Side-chain preferences of a nanobody against a DUF481 protein

The target was a DUF481 domain-containing protein from Vibrionaceae, possibly a single domain of it. Its site consisted mainly of strands and neighbouring loops, mixing aromatic and aliphatic side chains with polar and charged ones.

Target sequence: MKTSTKALLLASLLSSYTMADTSDNEAVINPDDLQDVTKINPQAAFFVTSDSDVRVSGIFSGKWNDNTNFSGFAEGIFGDKYGEDEFDTKYIGGRAQYFQAHGFDNSYIPRAGFSLDLVHKTQHGLDDTVLFSAGTVIAIDSRFTPGFQMFPNVAYTTGEVFGKSADGYLVNLFMTKPIGDNGAFMLAWPEYFDVSGSTVELESKSLNVIFQTPVKTNFGQWVVSKFSYNETNVTMPNGTKLKGDGELTLELGMKWYF

Starting nanobody: QVQLQESGGGLVQAGGSLRLSCAASGSLFPLPIMGWYRQAPGKLRELVAAIYLGGRTNYADSVKGRFTISRDNAKNTVYLQMNSLKAEDTAVYYCNAESGPMLTSEEYWGQGTQVTVSS

Co-folded model of the target and the binder:
Amino acid sequence: MKTSTKALLLASLLSSYTMADTSDNEAVINPDDLQDVTKINPQAAFFVTSDSDVRVSGIFSGKWNDNTNFSGFAEGIFGDKYGEDEFDTKYIGGRAQYFQAHGFDNSYIPRAGFSLDLVHKTQHGLDDTVLFSAGTVIAIDSRFTPGFQMFPNVAYTTGEVFGKSADGYLVNLFMTKPIGDNGAFMLAWPEYFDVSGSTVELESKSLNVIFQTPVKTNFGQWVVSKFSYNETNVTMPNGTKLKGDGELTLELGMKWYF
Amino acid sequence: QVQLQESGGGLVQAGGSLRLSCAASGSLFPLPIMGWYRQAPGKLRELVAAIYLGGRTNYADSVKGRFTISRDNAKNTVYLQMNSLKAEDTAVYYCNAESGPMLTSEEYWGQGTQVTVSS
Repeated sequence: MKTSTKALLLASLLSSYTMADTSDNEAVINPDDLQDVTKINPQAAFFVTSDSDVRVSGIFSGKWNDNTNFSGFAEGIFGDKYGEDEFDTKYIGGRAQYFQAHGFDNSYIPRAGFSLDLVHKTQHGLDDTVLFSAGTVIAIDSRFTPGFQMFPNVAYTTGEVFGKSADGYLVNLFMTKPIGDNGAFMLAWPEYFDVSGSTVELESKSLNVIFQTPVKTNFGQWVVSKFSYNETNVTMPNGTKLKGDGELTLELGMKWYF
Repeated sequence: QVQLQESGGGLVQAGGSLRLSCAASGSLFPLPIMGWYRQAPGKLRELVAAIYLGGRTNYADSVKGRFTISRDNAKNTVYLQMNSLKAEDTAVYYCNAESGPMLTSEEYWGQGTQVTVSS
């Protein structure tokens, strides 16, 4: 058996903003012109995890106009649904996020907007978990965060945990920092879910640290690594409490701009 | 701070060709879109061509088939090959780039280079 060094790549959920213009009727981009144009920059990514899972992501960012930015992704995770120590490609879960922010005449919070988030997890022998969150996102003025950018996000969460209704909240903090002078950067992303219902509870604490570096001759292609810590505690419908021990995951992948 | 330096402008006869270059320096983030705008006296600045990190391009209708945009990502340099030039192509041509992480963006402009097409 030959185990090659796995290509080892993960796209960040929070890529840098990029712009894509899909048609000539988007008109002239001109600072002296009152006309705004839509710019969209699609990306795709593929990863292998230290859990022998595969993650596939579609990522996008851009501007609807000069005052409105957006970013988001949708991804699926494929792997060993039954824990049999075999590399497997069955769907085991996914997530989608969308952020939209608008400019304000405010020097402390120059941009703010809304967030949408959908999480889907499957598990053997249990009904699915599906959580939808809607909330706000804020861009902190970089004068208060020299050398990096910061985007707090809080959201109301509703949906089902193991098939039973639950509500609660989601809190994210997204932080980005350039590394060196060759286009590489880091994203740090602590996250907290806390949802409960009459018979179920789910509390999830995560820290994700994502490093991205362009392939030197073509910034359209990136090498990405992700280090994740996750601790999830649940109360199941039958009252059983499961406390996570904290899990570390390394993911490595490639990302492409289109 | 990102700085954009244009070169290659000048005077050319109608039907002729020019190649503009714009080199970017000082960027700490990728420049996902670079492009060229132009402004004739008394007119609004208009997009001429744009090129994205993935290689996708966008052209104004008035230049399609005559102008070609390309980039060398290793040098952070964008080029505009202008063929079959017409008098109405006379303008100051500006290089433009955008960069920014997540829900922000920063836009950078060059100082411009004059292109004059004589009849």

All structures and all shifts in binding came from computation, not experiment. Residues are numbered sequentially along each chain, not by an antibody scheme. Each candidate was made from, and compared with, the working design, meaning the best so far, which was initially the starting nanobody.

The first candidate, L103F in CDR3, was predicted to be deleterious. The binder's leucine had rested against target F70, F99, A101, V137 and F151, with its backbone hydrogen-bonded to R111. Phenylalanine is also hydrophobic, but its ring may have been too bulky for this pocket. The candidate could not be placed reliably, so its contacts were unknown.

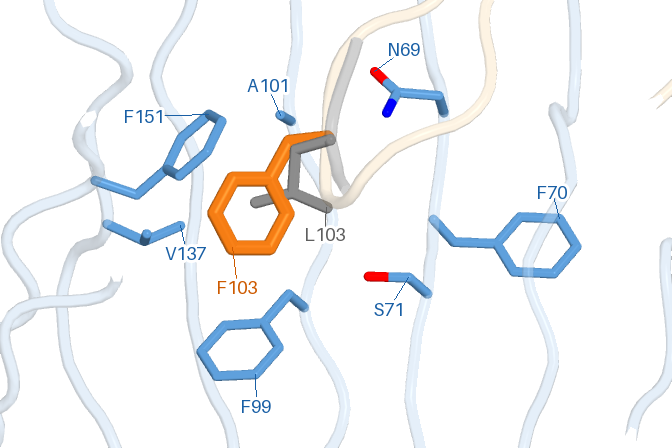
L103F near target F70, F99 and F151, with the old side chain gray, the new one orange and target residues blue. Throughout, dashed lines are the polar contacts of just the one model drawn; a bond that most other predictions lack is treated as absent in the text.

Together, I33V and L103V were predicted to be harmful. Binder I33, in CDR1, had made no consistent contact, whereas a shorter side chain at 103 might have left the hydrophobic pocket underfilled. No dependable pose emerged, and the effects could not be separated.

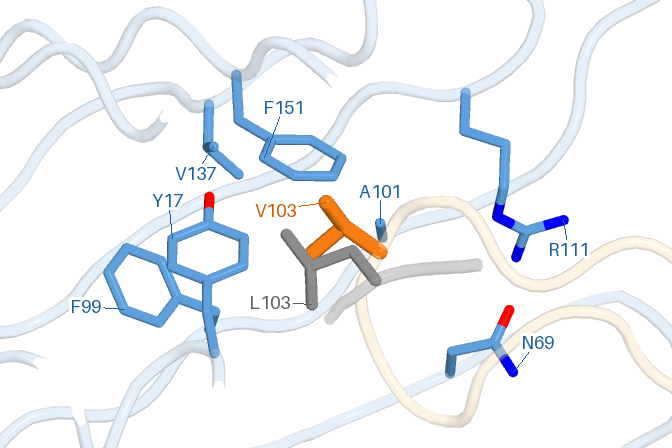
L103V near target F99, V137 and F151.

P101A with T104I was predicted to be strongly deleterious. In CDR3, the proline had lain against target Q149 and T176, while the threonine hydrogen-bonded to Q149 and touched F151. Alanine offers less surface and isoleucine lacks a hydroxyl, so either could have contributed. The new binding mode was uncertain.

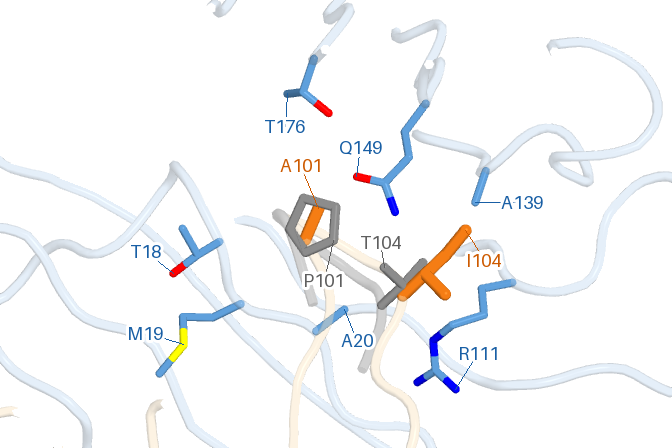
P101A and T104I near target Q149 and T176.

The CDR1 edit F29D was predicted to be harmful. The phenylalanine had leaned on target P178, a nonpolar contact that a small, charged aspartate would probably replace poorly, although no trustworthy pose was available to confirm this.

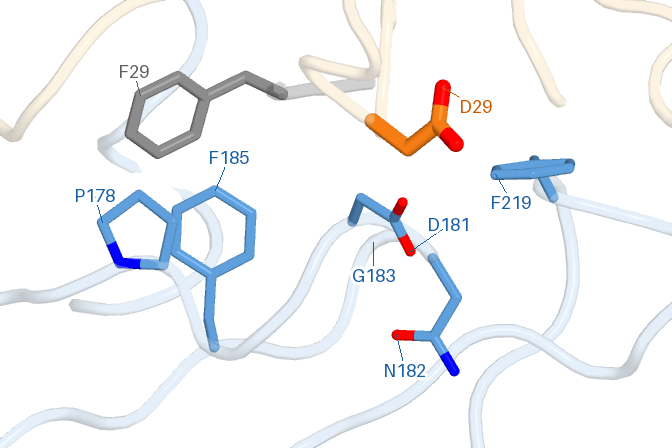
F29D near target P178 and F185.

M102V, in CDR3, was also predicted to be deleterious. Methionine had reached among the rings of target F99, F151 and F174. The candidate's placement was unclear, but valine was plausibly too short to do the same.

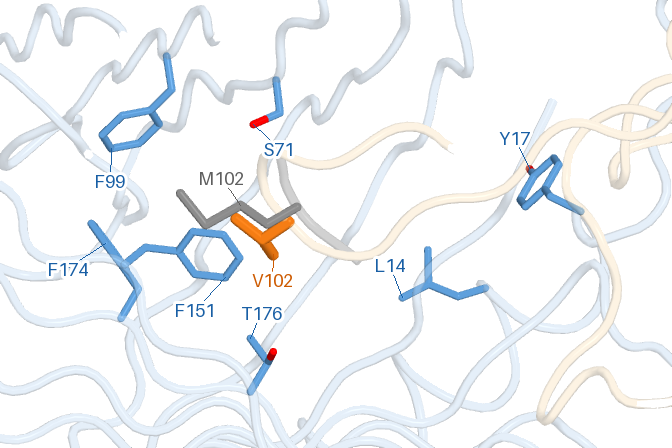
M102V near target F99, F151 and F174.

For R56Y in CDR2, the predicted effect was very harmful. The arginine had hydrogen-bonded to the target backbone at I40 and F258. Tyrosine lacks its flexibility and its spread of donors, which may explain why no convincing pose was found.

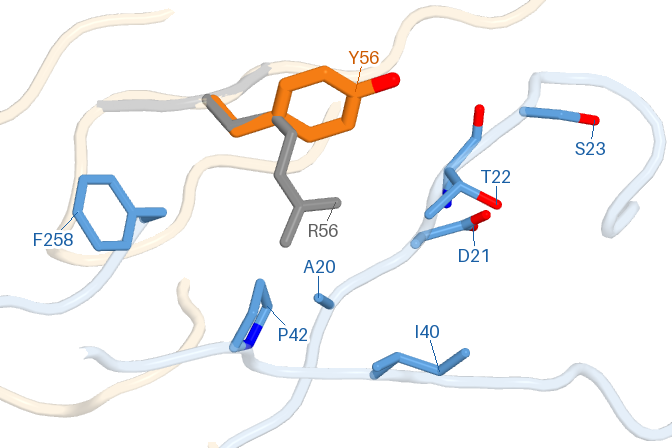
R56Y, overlaid on the earlier pose, near target I40 and F258.

The pair I33K and L53Y was predicted to be highly deleterious. Binder I33 had no regular partner, while L53 in CDR2 had nestled against target F219 and Y257. Added charge near target K39 or added bulk among the aromatics could have been responsible, but the complex was too uncertain to tell.

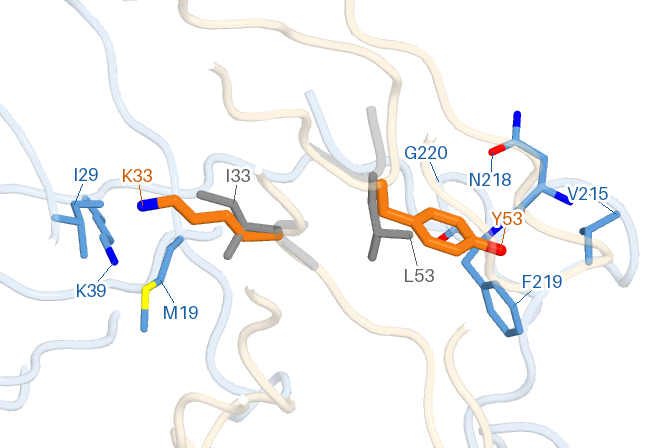
I33K and L53Y, overlaid on the earlier pose, near target K39 and F219.

N58G was predicted to be harmful. This CDR2 asparagine had no persistent target contact and the candidate had no reliable pose, so the contacts offered no explanation. Glycine may have loosened the local backbone.

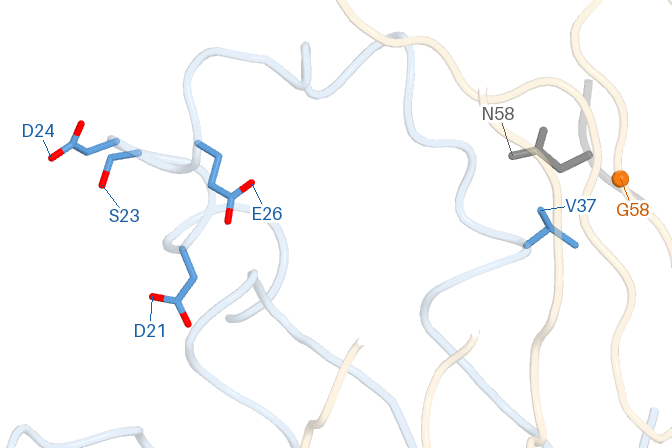
N58G near target D24 and V37.

Combining E98Y with M102F gave a candidate predicted to be deleterious. The CDR3 glutamate had formed salt bridges with target K39 and K63, which neutral tyrosine cannot make, and M102 had occupied the phenylalanine cluster. Lost charge pairing was a plausible cause, though the pose was unresolved and neither edit was tested alone.

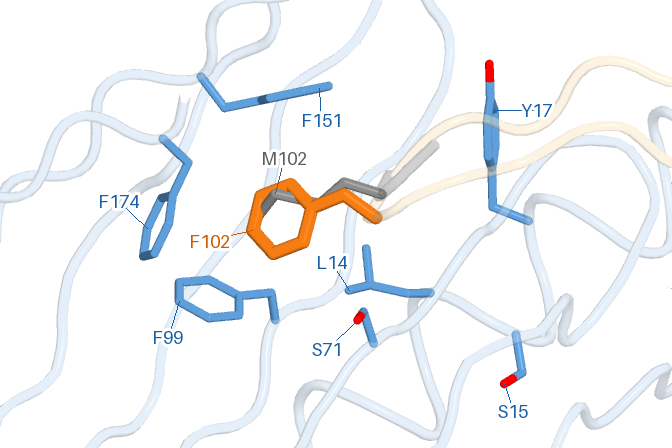
M102F near target F99, F151 and F174.

P101D was predicted to be harmful. Where proline had met target Q149 and T176, aspartate would bring a charge close to F151, perhaps at a cost in lost hydration. Its actual contacts could not be established.

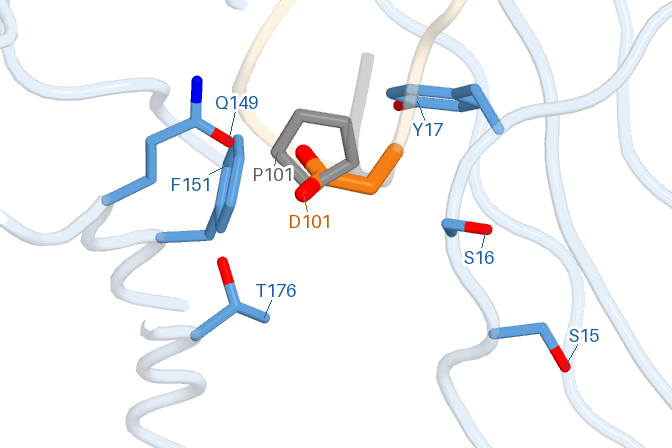
P101D, overlaid on the earlier pose, near target Q149, F151 and T176.

The edits G54T and L103I were jointly predicted to be severely deleterious. The CDR2 glycine had only grazed target Y257 and F258, and L103 had filled its pocket. Threonine might have strained the loop, or isoleucine's different branching might have fitted badly; no credible pose distinguished these possibilities. The starting nanobody thus remained the working design.

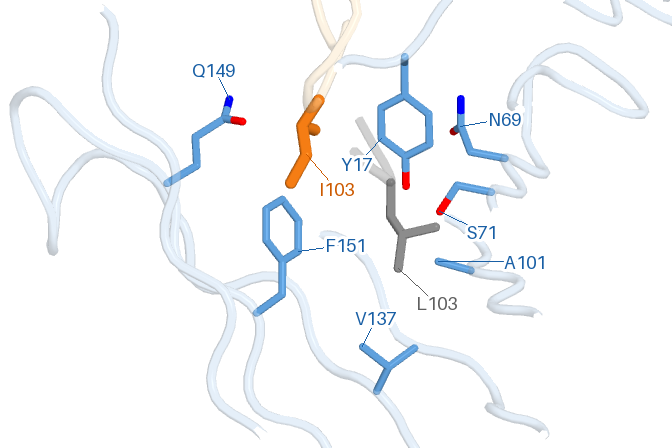
L103I, overlaid on the earlier pose, near target A101, V137 and F151.

P101V was predicted to be beneficial. Valine kept proline's contact with target T176 but not that with Q149. Elsewhere, binder F29 gained target F185, while binder M102 lost F99. This exchange did not clearly explain the gain. Given the result with aspartate, a compact nonpolar side chain without proline's backbone constraint may have let the loop settle better. This candidate became the working design.

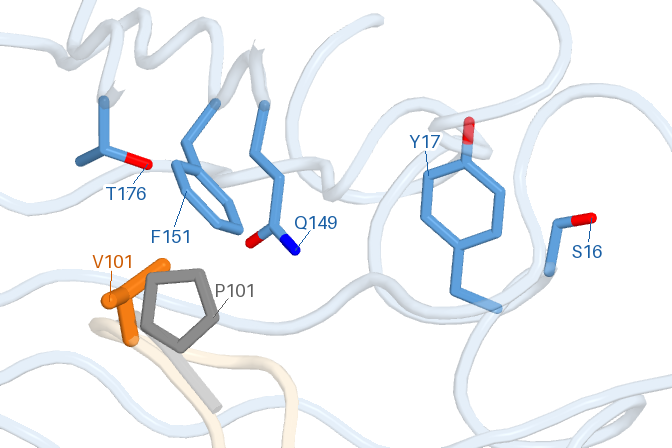
P101V near target Q149 and T176.

On that background, I33L with M102F was predicted to be helpful. In the working design, I33 now touched target K39; leucine kept this contact and added V37. Phenylalanine at 102 retained F151 and F174, recovered F99 and reached S71, consistent with a ring suiting an aromatic cluster. The pose shifted: binder L28 formed a hydrogen bond between its backbone and that of target G180, binder Y52 met T38, and framework N76 hydrogen-bonded to the backbone of D181. Neither edit could be credited alone, but M102F was evidently acceptable in this context, with binder E98 intact. Both were carried forward.

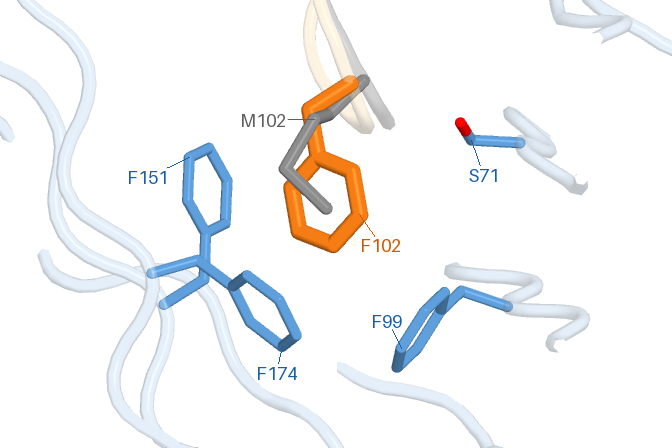
M102F near target S71, F99, F151 and F174.

Adding P32F and S105Q was predicted to be beneficial. In CDR1, proline had touched only target N41, whereas the broader phenylalanine also covered K39 and I40. In CDR3, serine had touched K63 and hydrogen-bonded to N69; glutamine instead lay against G62 and N69. As the pose moved again, binder P30 gained target G183 and Y257, and binder L53 gained W222. Binder F29 lost contact with Q149, Y52 lost its packing against T38, and R56 lost its hydrogen bond to I40. Broader packing may have outweighed these losses, though the edits' shares were unknown. Both were retained.

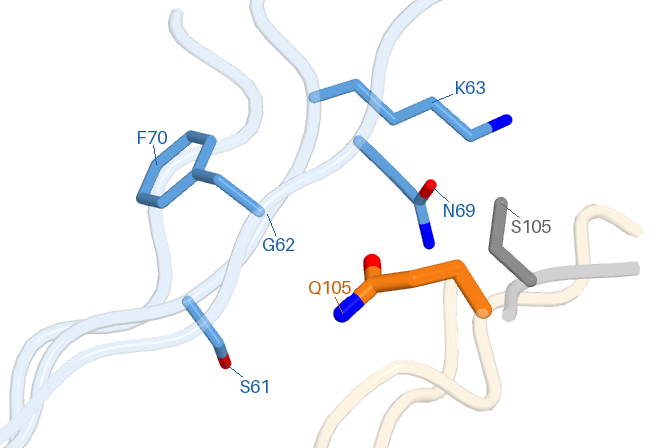
S105Q near target G62, K63 and N69.

The best design overall therefore carried P32F, I33L, P101V, M102F and S105Q. Its interface was modelled with confidence, and it was predicted to bind much better than the starting nanobody.

Final nanobody: QVQLQESGGGLVQAGGSLRLSCAASGSLFPLFLMGWYRQAPGKLRELVAAIYLGGRTNYADSVKGRFTISRDNAKNTVYLQMNSLKAEDTAVYYCNAESGVFLTQEEYWGQGTQVTVSS

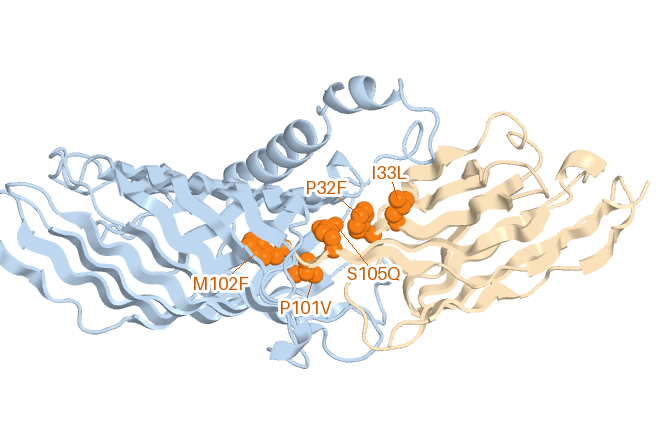
The final complex, with the target pale blue, the binder pale orange and side chains differing from the start as orange spheres.

For this target, the predictions favored a hydrophobic CDR3 tip: valine at 101, phenylalanine at 102 among target F99, F151 and F174, and leucine at 103 in the adjoining pocket. In CDR1, they favored F29 against target P178 and F185, alongside F32 and L33 over the stretch from V37 to N41. Binder P30 and L53 supplied nonpolar surface against target W222 and Y257. The polar anchors were binder E98, paired with target K39 and K63, R56, bonded to the F258 backbone, and T104, bonded to T176. Support for F32, L33, F102 and Q105 came only from paired edits.

The predictions argued against aspartate at binder positions 29 and 101, valine at 102, phenylalanine at 103, tyrosine at 56 and glycine at 58. Paired edits also suggested caution over valine or isoleucine at 103, lysine at 33, added bulk at 53 or 54, and removal of the charge at 98 or the hydroxyl at 104.